Target, an HNH endonuclease from Neisseriaceae: MPIKNLAVGNILTNRELMDRFKVSNSGGMRRGHQTNSLVLVHNTTSSTTDSIYHDEWKVVNGKRILHYTGMGQVGDQDINFSQNKTLSESNMNNVNIYLFSNDAPNSYKYEGKVRLSSSPYSAQQKDKNGELRKVYVFPLELI

Starting design, a 72-residue minibinder: MDKVKIDLYPEDEGVEVDVFINGKYSMFVPIPFTEENKEFIKYLLKFQKKKLKEKPKKLLKKLKKFLKEYGR

Backbone model:
């Protein structure tokens, strides 16, 4: 199925997401080289106290901005690694970024295309071993 | 049994791997350039060029480990 037939609010299975975007079967930042896309998954079922990724919607002056934590499970994240680089350079690299919310197993709700609303910033968060490390956070707005 | 194909995309800080199983896309695996990963990346280059006869299950298991470790 072509990506262009995807409407906001559509719910895909993981297989449908993989087939449509040519992306991996897991993970929050899924690069689709064949479709020139980056699929971002916001997992809404995770406890904020148990998650190593501190993704959060914030509302400022009526505008919803998703603060999306970059990739890297152990130690300081690298802004130039893999999809951190793709996302940080997305205003210049012509990669289309598609946001999905994952609120139940095998259920990915399409939220829309996104773009950086401002420059990525660094923060301190615990890694999967419980040790503080530098992460990068990407402020994203719906287009 | 399963036929595994990979495509490698070199980046500044690592290599990104697209994995196909029996002609169908399966997974995307990021692997950073580190001394620890150097030999495995060399192995993937040889595998992509079909210069190695491989046991697909072992390769896929190792790629899934990298996805779990370095994916988001």
């Amino acid at each position: 199925m072509p990506i262009k037939n995807l409407a906001v609010g559509n719910i895909l299975t993981n297989r449908e997401l993989m087939d449509r975007f040519k992306v991996s079967n897991s993970g929050g930042m899924r690069r689709g080289h064949q479709t020139n896309s980056l699929v971002l998954v916001h997992n809404t079922t995770s406890s904020t106290t148990d998650s190593i990724y501190h993704d959060e919607w914030k509302v400022v002056n009526g505008k919803r901005i998703l603060h999306y934590t970059g990739m890297g499970q152990v130690g300081d994240q690298d802004i130039n690694f893999s999809q951190n680089k793709t996302l940080s350079e997305s205003n210049m690299n012509n990669v289309n970024i598609y946001l999905f919310s994952n609120d139940a197993p095998n259920s990915y709700k399409y939220e829309g295309k996104v773009r950086l609303s401002s420059s990525p910033y660094s923060a301190q968060q615990k890694d999967k071993n419980g040790e503080l490390r530098k992460v990068y956070v990407f402020p994203l707005e719906l287009i | 049994m399963d036929k595994v194909k990979i495509d490698l995309y070199p980046e500044d800080e690592g290599v990104e791997v697209d994995v196909f199983i029996n002609g169908k896309y399966s997974m995307f695996v990021p692997i950073p350039f580190t001394e620890e990963n150097k030999e495995f990346i060399k192995y993937l280059l040889k595998f992509q060029k079909k210069k190695l006869k491989e046991k697909p299950k072992k390769l896929l298991k190792k790629l899934k480990k990298f996805l779990k470790e370095y994916g988001r």

The binder's strands lay against target residues Lys22, Val23, Arg31, His33 and Gln34 and the stretch from Asp78 to Lys85. The end of its second helix met the target's Gln73, and its terminal Arg72 reached in among the target's Met29, Tyr53, Asp55, Tyr68 and Met71. Nothing here was measured; all structures and outcomes were computed.

## Step 1: position 24

The mutation was lysine 24 to glutamate, in the binder's third strand, where the lysine had no steady target contact. The predicted result was a large gain in binding over the starting design, and this variant became the current lead. Glu24 formed a salt bridge with the target's Arg15, and the binder's Ser26 gained a backbone hydrogen bond to the target's Asn25. Turning likely repulsion into attraction probably helped settle this strand.

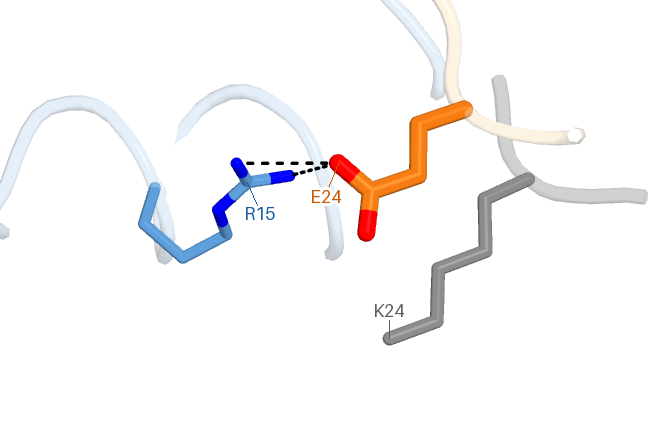
Lysine 24 to glutamate beside the target's Arg15, with the old side chain gray, the new one orange and target residues blue. In every panel, a dashed line is a polar contact in that particular model; the text goes by what most predictions agree on, which may be fewer bonds.

## Step 2: positions 18 and 32

This step combined aspartate 18 to tyrosine with proline 32 to lysine. Asp18 had grazed the target's His33, and Pro32 had rested on its Phe81. Predicted engagement was greatly impaired, and the pair was dropped. Tyr18 hydrogen-bonded to His33, while Lys32 kept the Phe81 contact and formed a salt bridge with the target's Asp78. These additions did not explain the loss, though removing the rigid proline may have loosened the strand.

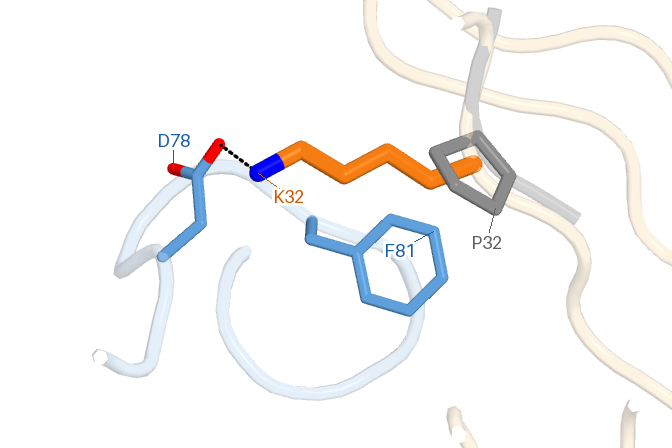
Proline 32 to lysine, with the target's Asp78 and Phe81.

## Step 3: position 30

Next came proline 30 to valine, at a third-strand residue that had lain against the target's Phe81. The swap gave a much weaker predicted binder and was not kept. The variant could not be placed reliably on the target. Valine is also nonpolar, so proline's ring shape or backbone restraint was probably what mattered.

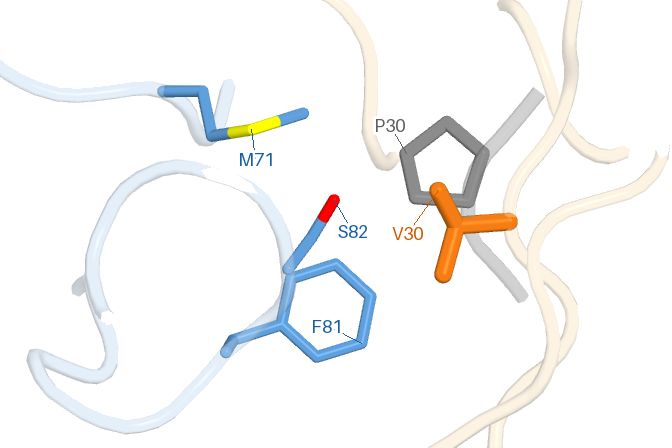
Proline 30 to valine, with the target's Met71, Phe81 and Ser82.

## Step 4: positions 11 and 69

Glutamate 11 to methionine was paired with glutamate 69 to asparagine. Glu11 had brushed the target's Ser82, while Glu69 had bonded through its backbone to the target's Gln73 and leaned on Val74. The variant's predicted binding fell far below the current lead's, and it was discarded. Met11 remained marginal. Asn69 kept the backbone bond and hydrogen-bonded to the target's Lys128, but left Val74. That lost packing may have contributed, though neither mutation was tested alone.

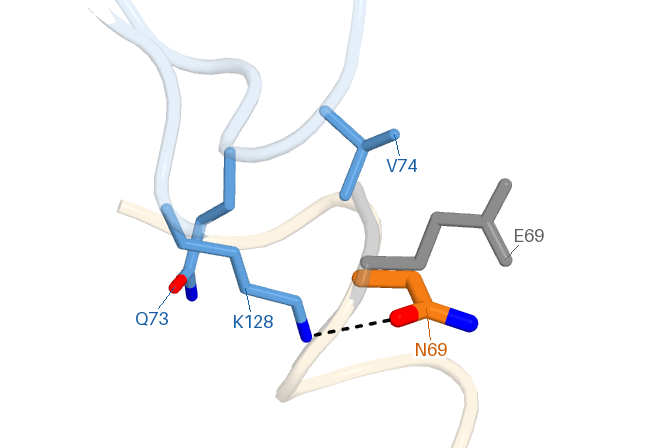
Glutamate 69 to asparagine, with the target's Gln73, Val74 and Lys128.

## Step 5: position 31

The mutation was isoleucine 31 to alanine, at a third-strand residue with only glancing contact with the target's Phe81. Binding was expected to decrease sharply, so the isoleucine stayed. Ala31 made no lasting target contact, and the binder's Lys68 and Glu69 lost backbone bonds to the target's Lys128 and Gln73, respectively. Such distant effects suggested that Ile31 supported the binder's own fold.

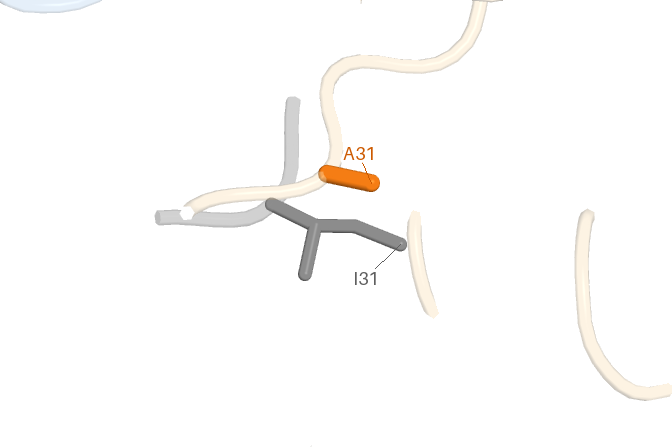
Isoleucine 31 to alanine, with no target residue near enough to draw.

## Step 6: position 31

Isoleucine 31 to serine altered the same residue at the fringe of the target's Phe81. In the model this sequence bound much more loosely, and it was set aside. No dependable bound arrangement emerged. Like alanine, serine probably lacked the nonpolar bulk to hold this part of the binder in shape.

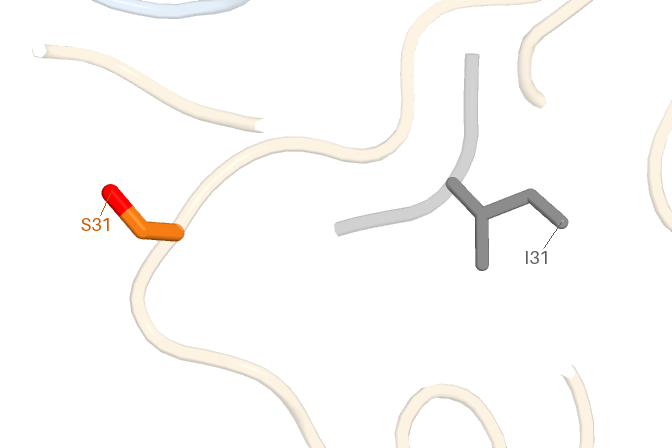
Isoleucine 31 to serine, laid onto the earlier design's pose, with no target residue near enough to draw.

## Step 7: position 9

This step made tyrosine 9 to aspartate in the first strand, where the ring had packed against the target's His33. The prediction was a large loss, leaving the current lead in place. Asp9 had no stable target contact, and the binder's Phe28 came off the target's Arg31. A short, charged side chain probably could not replace the aromatic cover over His33.

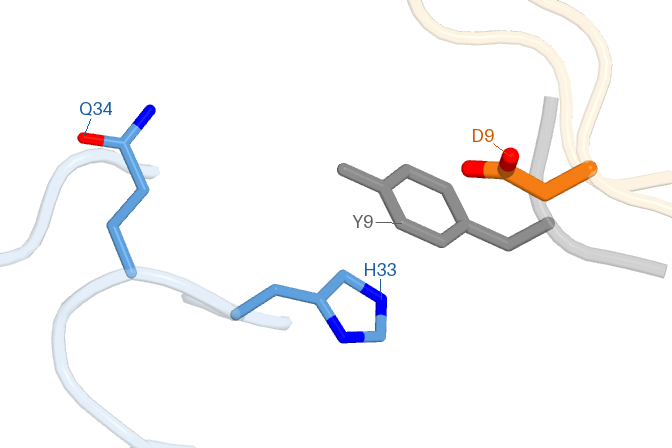
Tyrosine 9 to aspartate, with the target's His33 and Gln34.

## Step 8: position 16

The mutation was glutamate 16 to methionine, in the second strand. The glutamate had hydrogen-bonded to the target's His33, Ser82 and Gln83. Modelled engagement was severely impaired, and the mutation was not adopted. Met16 packed against the target's Phe81 and Ser82 but made none of those bonds. This polar patch appeared to need a good acceptor more than added nonpolar contact.

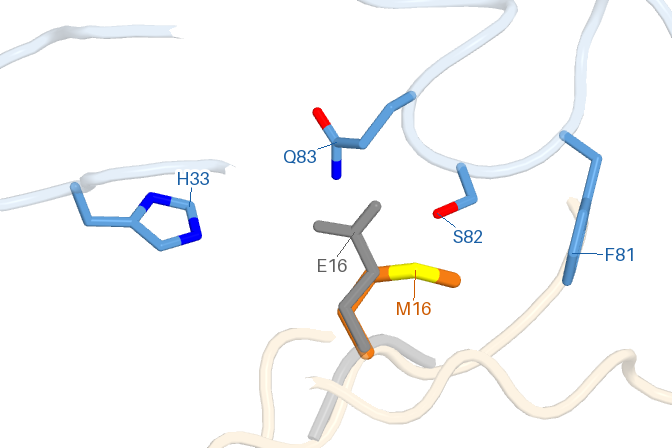
Glutamate 16 to methionine, with the target's His33, Phe81, Ser82 and Gln83.

## Step 9: position 26

Serine 26 to aspartate changed a third-strand residue whose backbone had paired with that of the target's Asn25. The binder came out weaker in the prediction, so the serine stayed. Asp26 kept the pairing and added further hydrogen bonding to Asn25. The contacts did not account for the decline; stripping water from the new charge may have been costly.

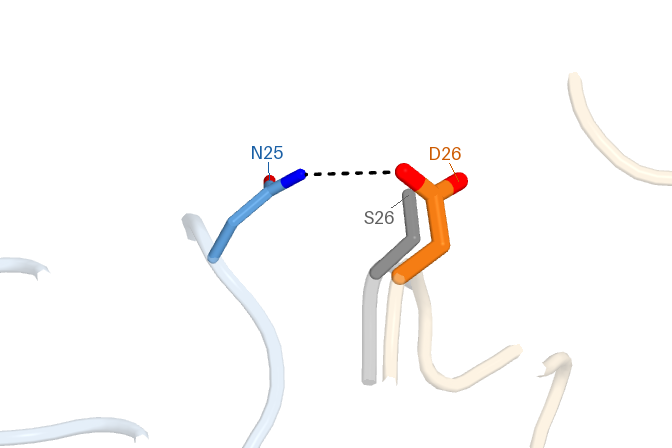
Serine 26 to aspartate, with the target's Asn25.

## Step 10: position 68

Next was lysine 68 to glutamate, near the end of the second helix. The lysine's backbone had hydrogen-bonded to the target's Gln73 and Lys128. The variant surpassed the current lead in predicted binding and replaced it. Glu68 made the same bonds, so the benefit was probably electrostatic, with a negative charge replacing a positive one near Lys128.

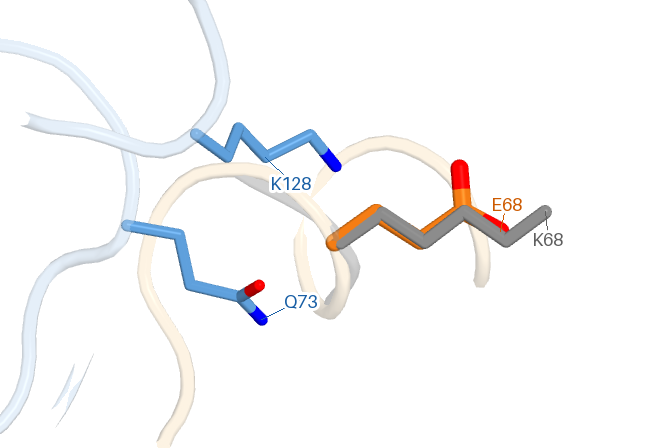
Lysine 68 to glutamate, with the target's Gln73 and Lys128.

## Step 11: position 28

The mutation was phenylalanine 28 to tyrosine, whose predecessor in the third strand had nestled against the target's Arg31 and Gln83. Binding was expected to drop steeply, and the variant was dropped. Tyr28 kept that packing and hydrogen-bonded to the target's Ser82 and Gln83, while the binder's Glu16 stopped packing on Ser82. The hydroxyl may have intruded on the partners of Glu16.

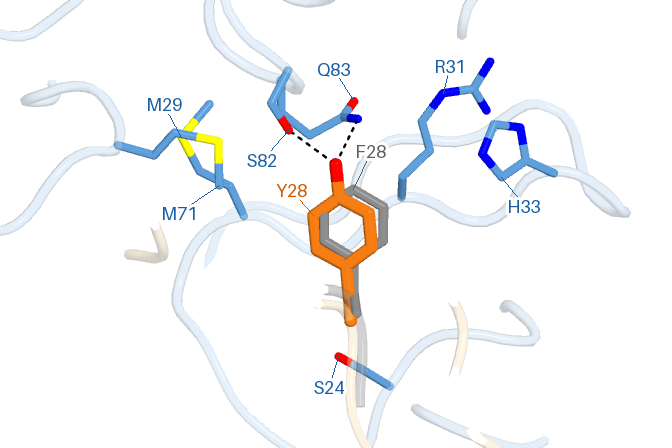
Phenylalanine 28 to tyrosine, with target residues including Arg31, Ser82 and Gln83.

## Step 12: position 69

Glutamate 69 to aspartate shortened a residue that had packed on the target's Val74 and made backbone bonds with Gln73 and Val74. This sequence was computed to bind more loosely and was not kept. Asp69 retained those contacts and added a salt bridge to the target's Lys128, so the contacts offered no clear cause. Aspartate, like asparagine, may have suited the helix less well.

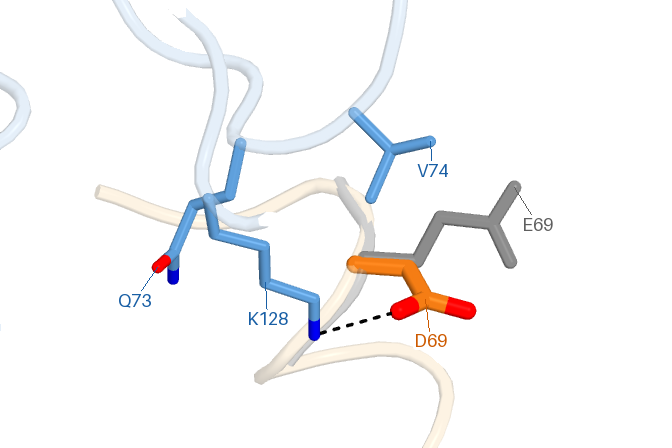
Glutamate 69 to aspartate, with the target's Gln73, Val74 and Lys128.

## Step 13: positions 12 and 72

Aspartate 12 to glutamine came with arginine 72 to histidine. Asp12 had formed a salt bridge with the target's Lys85. Arg72 had formed one with the target's Asp55, hydrogen-bonded to Gly28, Tyr68 and Thr69, and packed among Met29, Tyr53 and Met71. The predicted loss was large, and neither was carried forward. Gln12 merely rested on Lys85, and His72 stayed in the pocket without reaching Asp55 or Tyr68. Either broken charge pair could have been responsible.

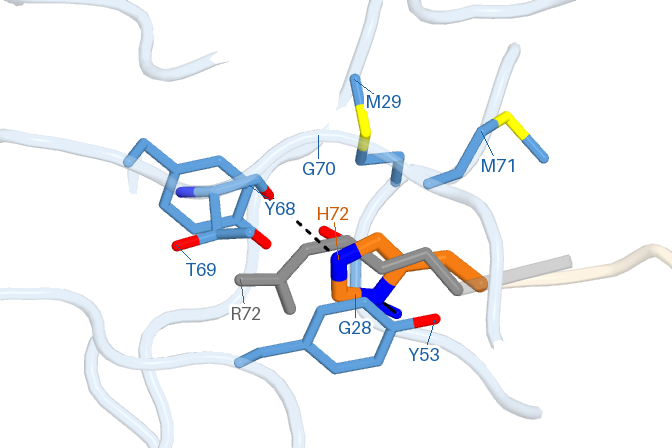
Arginine 72 to histidine, with target residues including Gly28, Met29, Tyr53, Tyr68 and Met71.

## Step 14: position 71

The mutation was glycine 71 to tryptophan, in the binder's tail, where the glycine's backbone had bonded to the target's Tyr53 and Gly72. Predicted engagement was badly impaired, so the glycine stayed. The model found no convincing placement for the variant. The large ring probably crowded the tail or prevented a backbone shape that glycine allowed.

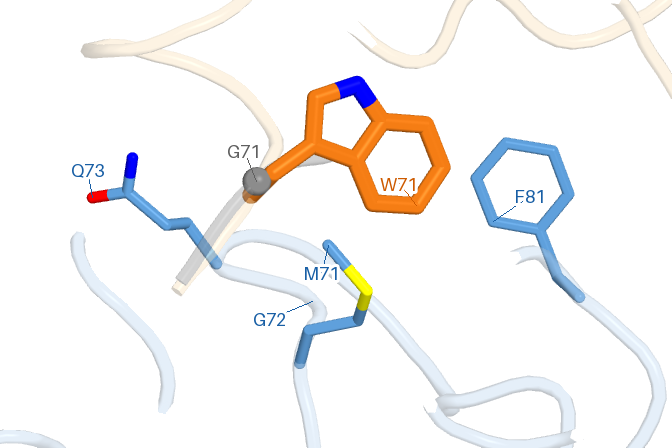
Glycine 71 to tryptophan, with the target's Met71, Gly72, Gln73 and Phe81.

## Step 15: positions 16 and 28

Glutamate 16 to tyrosine was combined with phenylalanine 28 to glutamine. Glu16 had bonded to the target's His33, Ser82 and Gln83, and Phe28 had lain against its Arg31 and Gln83. The pair gave a weaker predicted binder and was discarded. Tyr16 packed against and hydrogen-bonded to His33, and Gln28 did likewise with Arg31, bonding to its backbone. Neither reached Ser82 or Gln83, a plausible source of the decline.

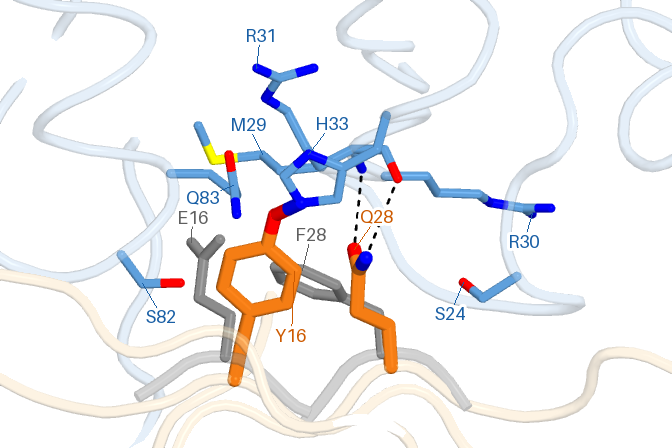
Phenylalanine 28 to glutamine and glutamate 16 to tyrosine, with target residues including Arg31, His33, Ser82 and Gln83.

## Step 16: positions 16 and 72

This step joined glutamate 16 to isoleucine with arginine 72 to tryptophan. Glu16 had bonded to the target's His33, Ser82 and Gln83, and Arg72 had paired with its Asp55. Predicted binding fell far short of the current lead's, and both were dropped. No trustworthy complex was obtained. Each replacement removed a charged hydrogen-bonding group, and their effects could not be separated.

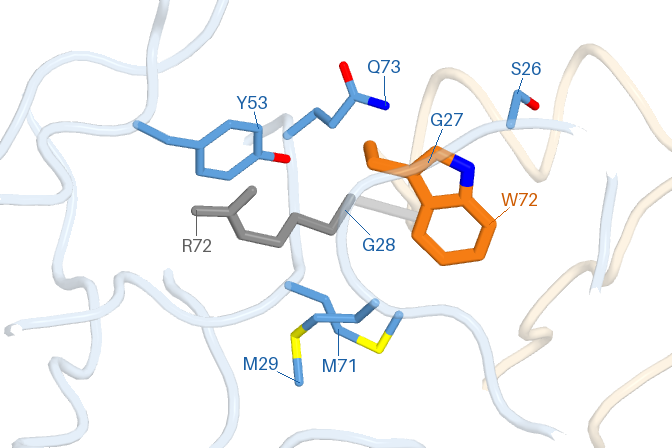
Arginine 72 to tryptophan, laid onto the earlier design's pose, with target residues including Gly28, Met29, Tyr53 and Met71.

## Step 17: positions 67 and 68

Leucine 67 to valine was paired with glutamate 68 to lysine. Both old residues had made backbone bonds to the target's Gln73, and Glu68 also to its Lys128. Binding was expected to decrease greatly, and the current lead stood. Val67 only skimmed Gln73, and Lys68 lost the Lys128 bond. Reversing step 10 probably contributed, and the branched valine may also have unsettled the helix end.

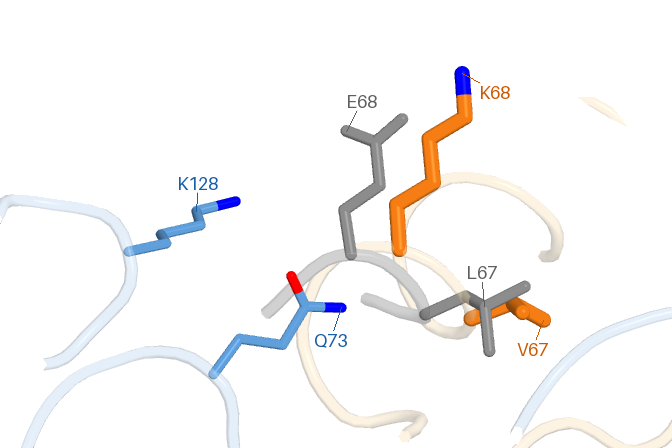
Glutamate 68 to lysine and leucine 67 to valine, with the target's Gln73 and Lys128.

## Step 18: position 28

Phenylalanine 28 to leucine replaced the ring lying against the target's Arg31 and Gln83. The sequence was modelled as binding far more loosely and was set aside. Leu28 touched the target's Arg31 and His33 and made a backbone bond to Ser24, but left Gln83. The binder's Glu24 also lost its salt bridge to the target's Arg15. With tyrosine also disfavored, the spot seemed to fit a plain aromatic ring closely.

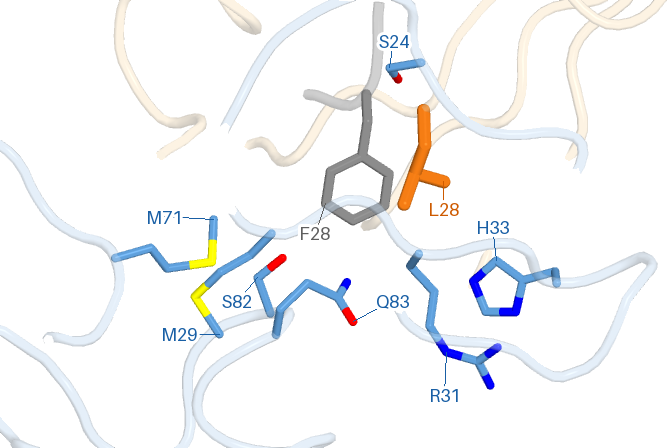
Phenylalanine 28 to leucine, with target residues including Ser24, Arg31, His33 and Gln83.

## Step 19: positions 13 and 69

Glutamate 13 to lysine came with glutamate 69 to isoleucine. Glu13 had packed on the target's Asn80 and Phe81, close to the like-charged Asp78. Glu69 had rested on the target's Val74, with backbone bonds to it and Gln73. The prediction was a gain, and this variant became the current lead. Both new residues kept the packing, Ile69 kept the backbone bonds, and Lys13 formed a salt bridge with Asp78. Relieved repulsion and a nonpolar neighbor for Val74 were both plausible causes, and neither was isolated.

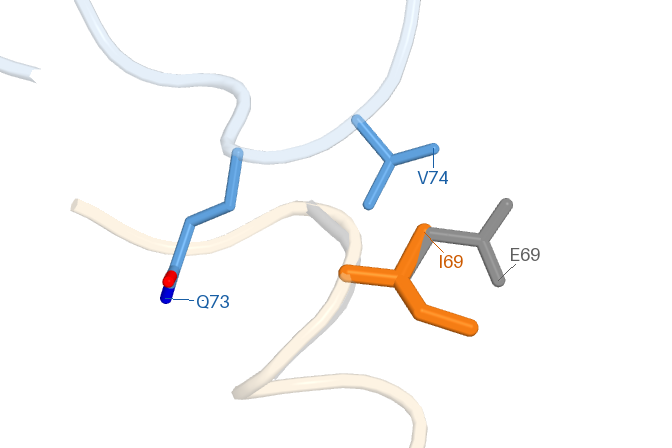
Glutamate 69 to isoleucine, with the target's Gln73 and Val74.

## The resulting design

The best design overall came from step 19: MDKVKIDLYPEDKGVEVDVFINGEYSMFVPIPFTEENKEFIKYLLKFQKKKLKEKPKKLLKKLKKFLEIYGR

It carried glutamate 13 to lysine, lysine 24 to glutamate, lysine 68 to glutamate and glutamate 69 to isoleucine. Its interface was modelled with confidence, and its predicted binding was far better than the starting design's.

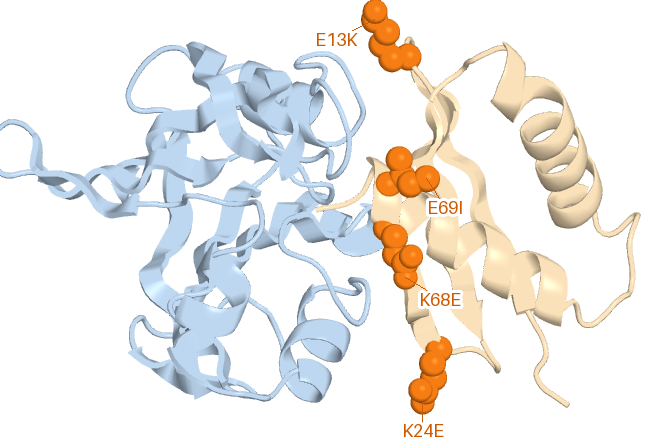
The whole final complex, with the target pale blue, the binder pale orange and side chains differing from the start as orange spheres.

## What the target wanted

The predictions favored matching charges around the interface: binder glutamates at 24 and 68 near the target's Arg15 and Lys128 and, on evidence from paired mutations only, Lys13 opposite its Asp78 and Asp12 opposite its Lys85.

At the center, they favored the binder's Glu16 as an acceptor for the target's His33, Ser82 and Gln83, with aromatic Tyr9 against His33 and Phe28 against Arg31 and Gln83. The third strand did best with Ser26 beside the target's Asn25, Pro30 and probably Pro32 on its Phe81, and a bulky nonpolar Ile31 in support.

At the tail, the preferred arrangement had backbone bonds from binder residues 67 to 69 to the target's Gln73, Ile69 against its Val74, a small Gly71, and Arg72 reaching its Asp55 and Tyr68, although Ile69 and Arg72 were judged only alongside other mutations.

The predictions argued against like charges facing each other, a nonpolar residue at binder position 16, a small one at 31 and bulk at 71. They also cautioned against chasing extra polar contacts: Asp26, Tyr28 and Asp69 each added some, yet each lowered predicted binding.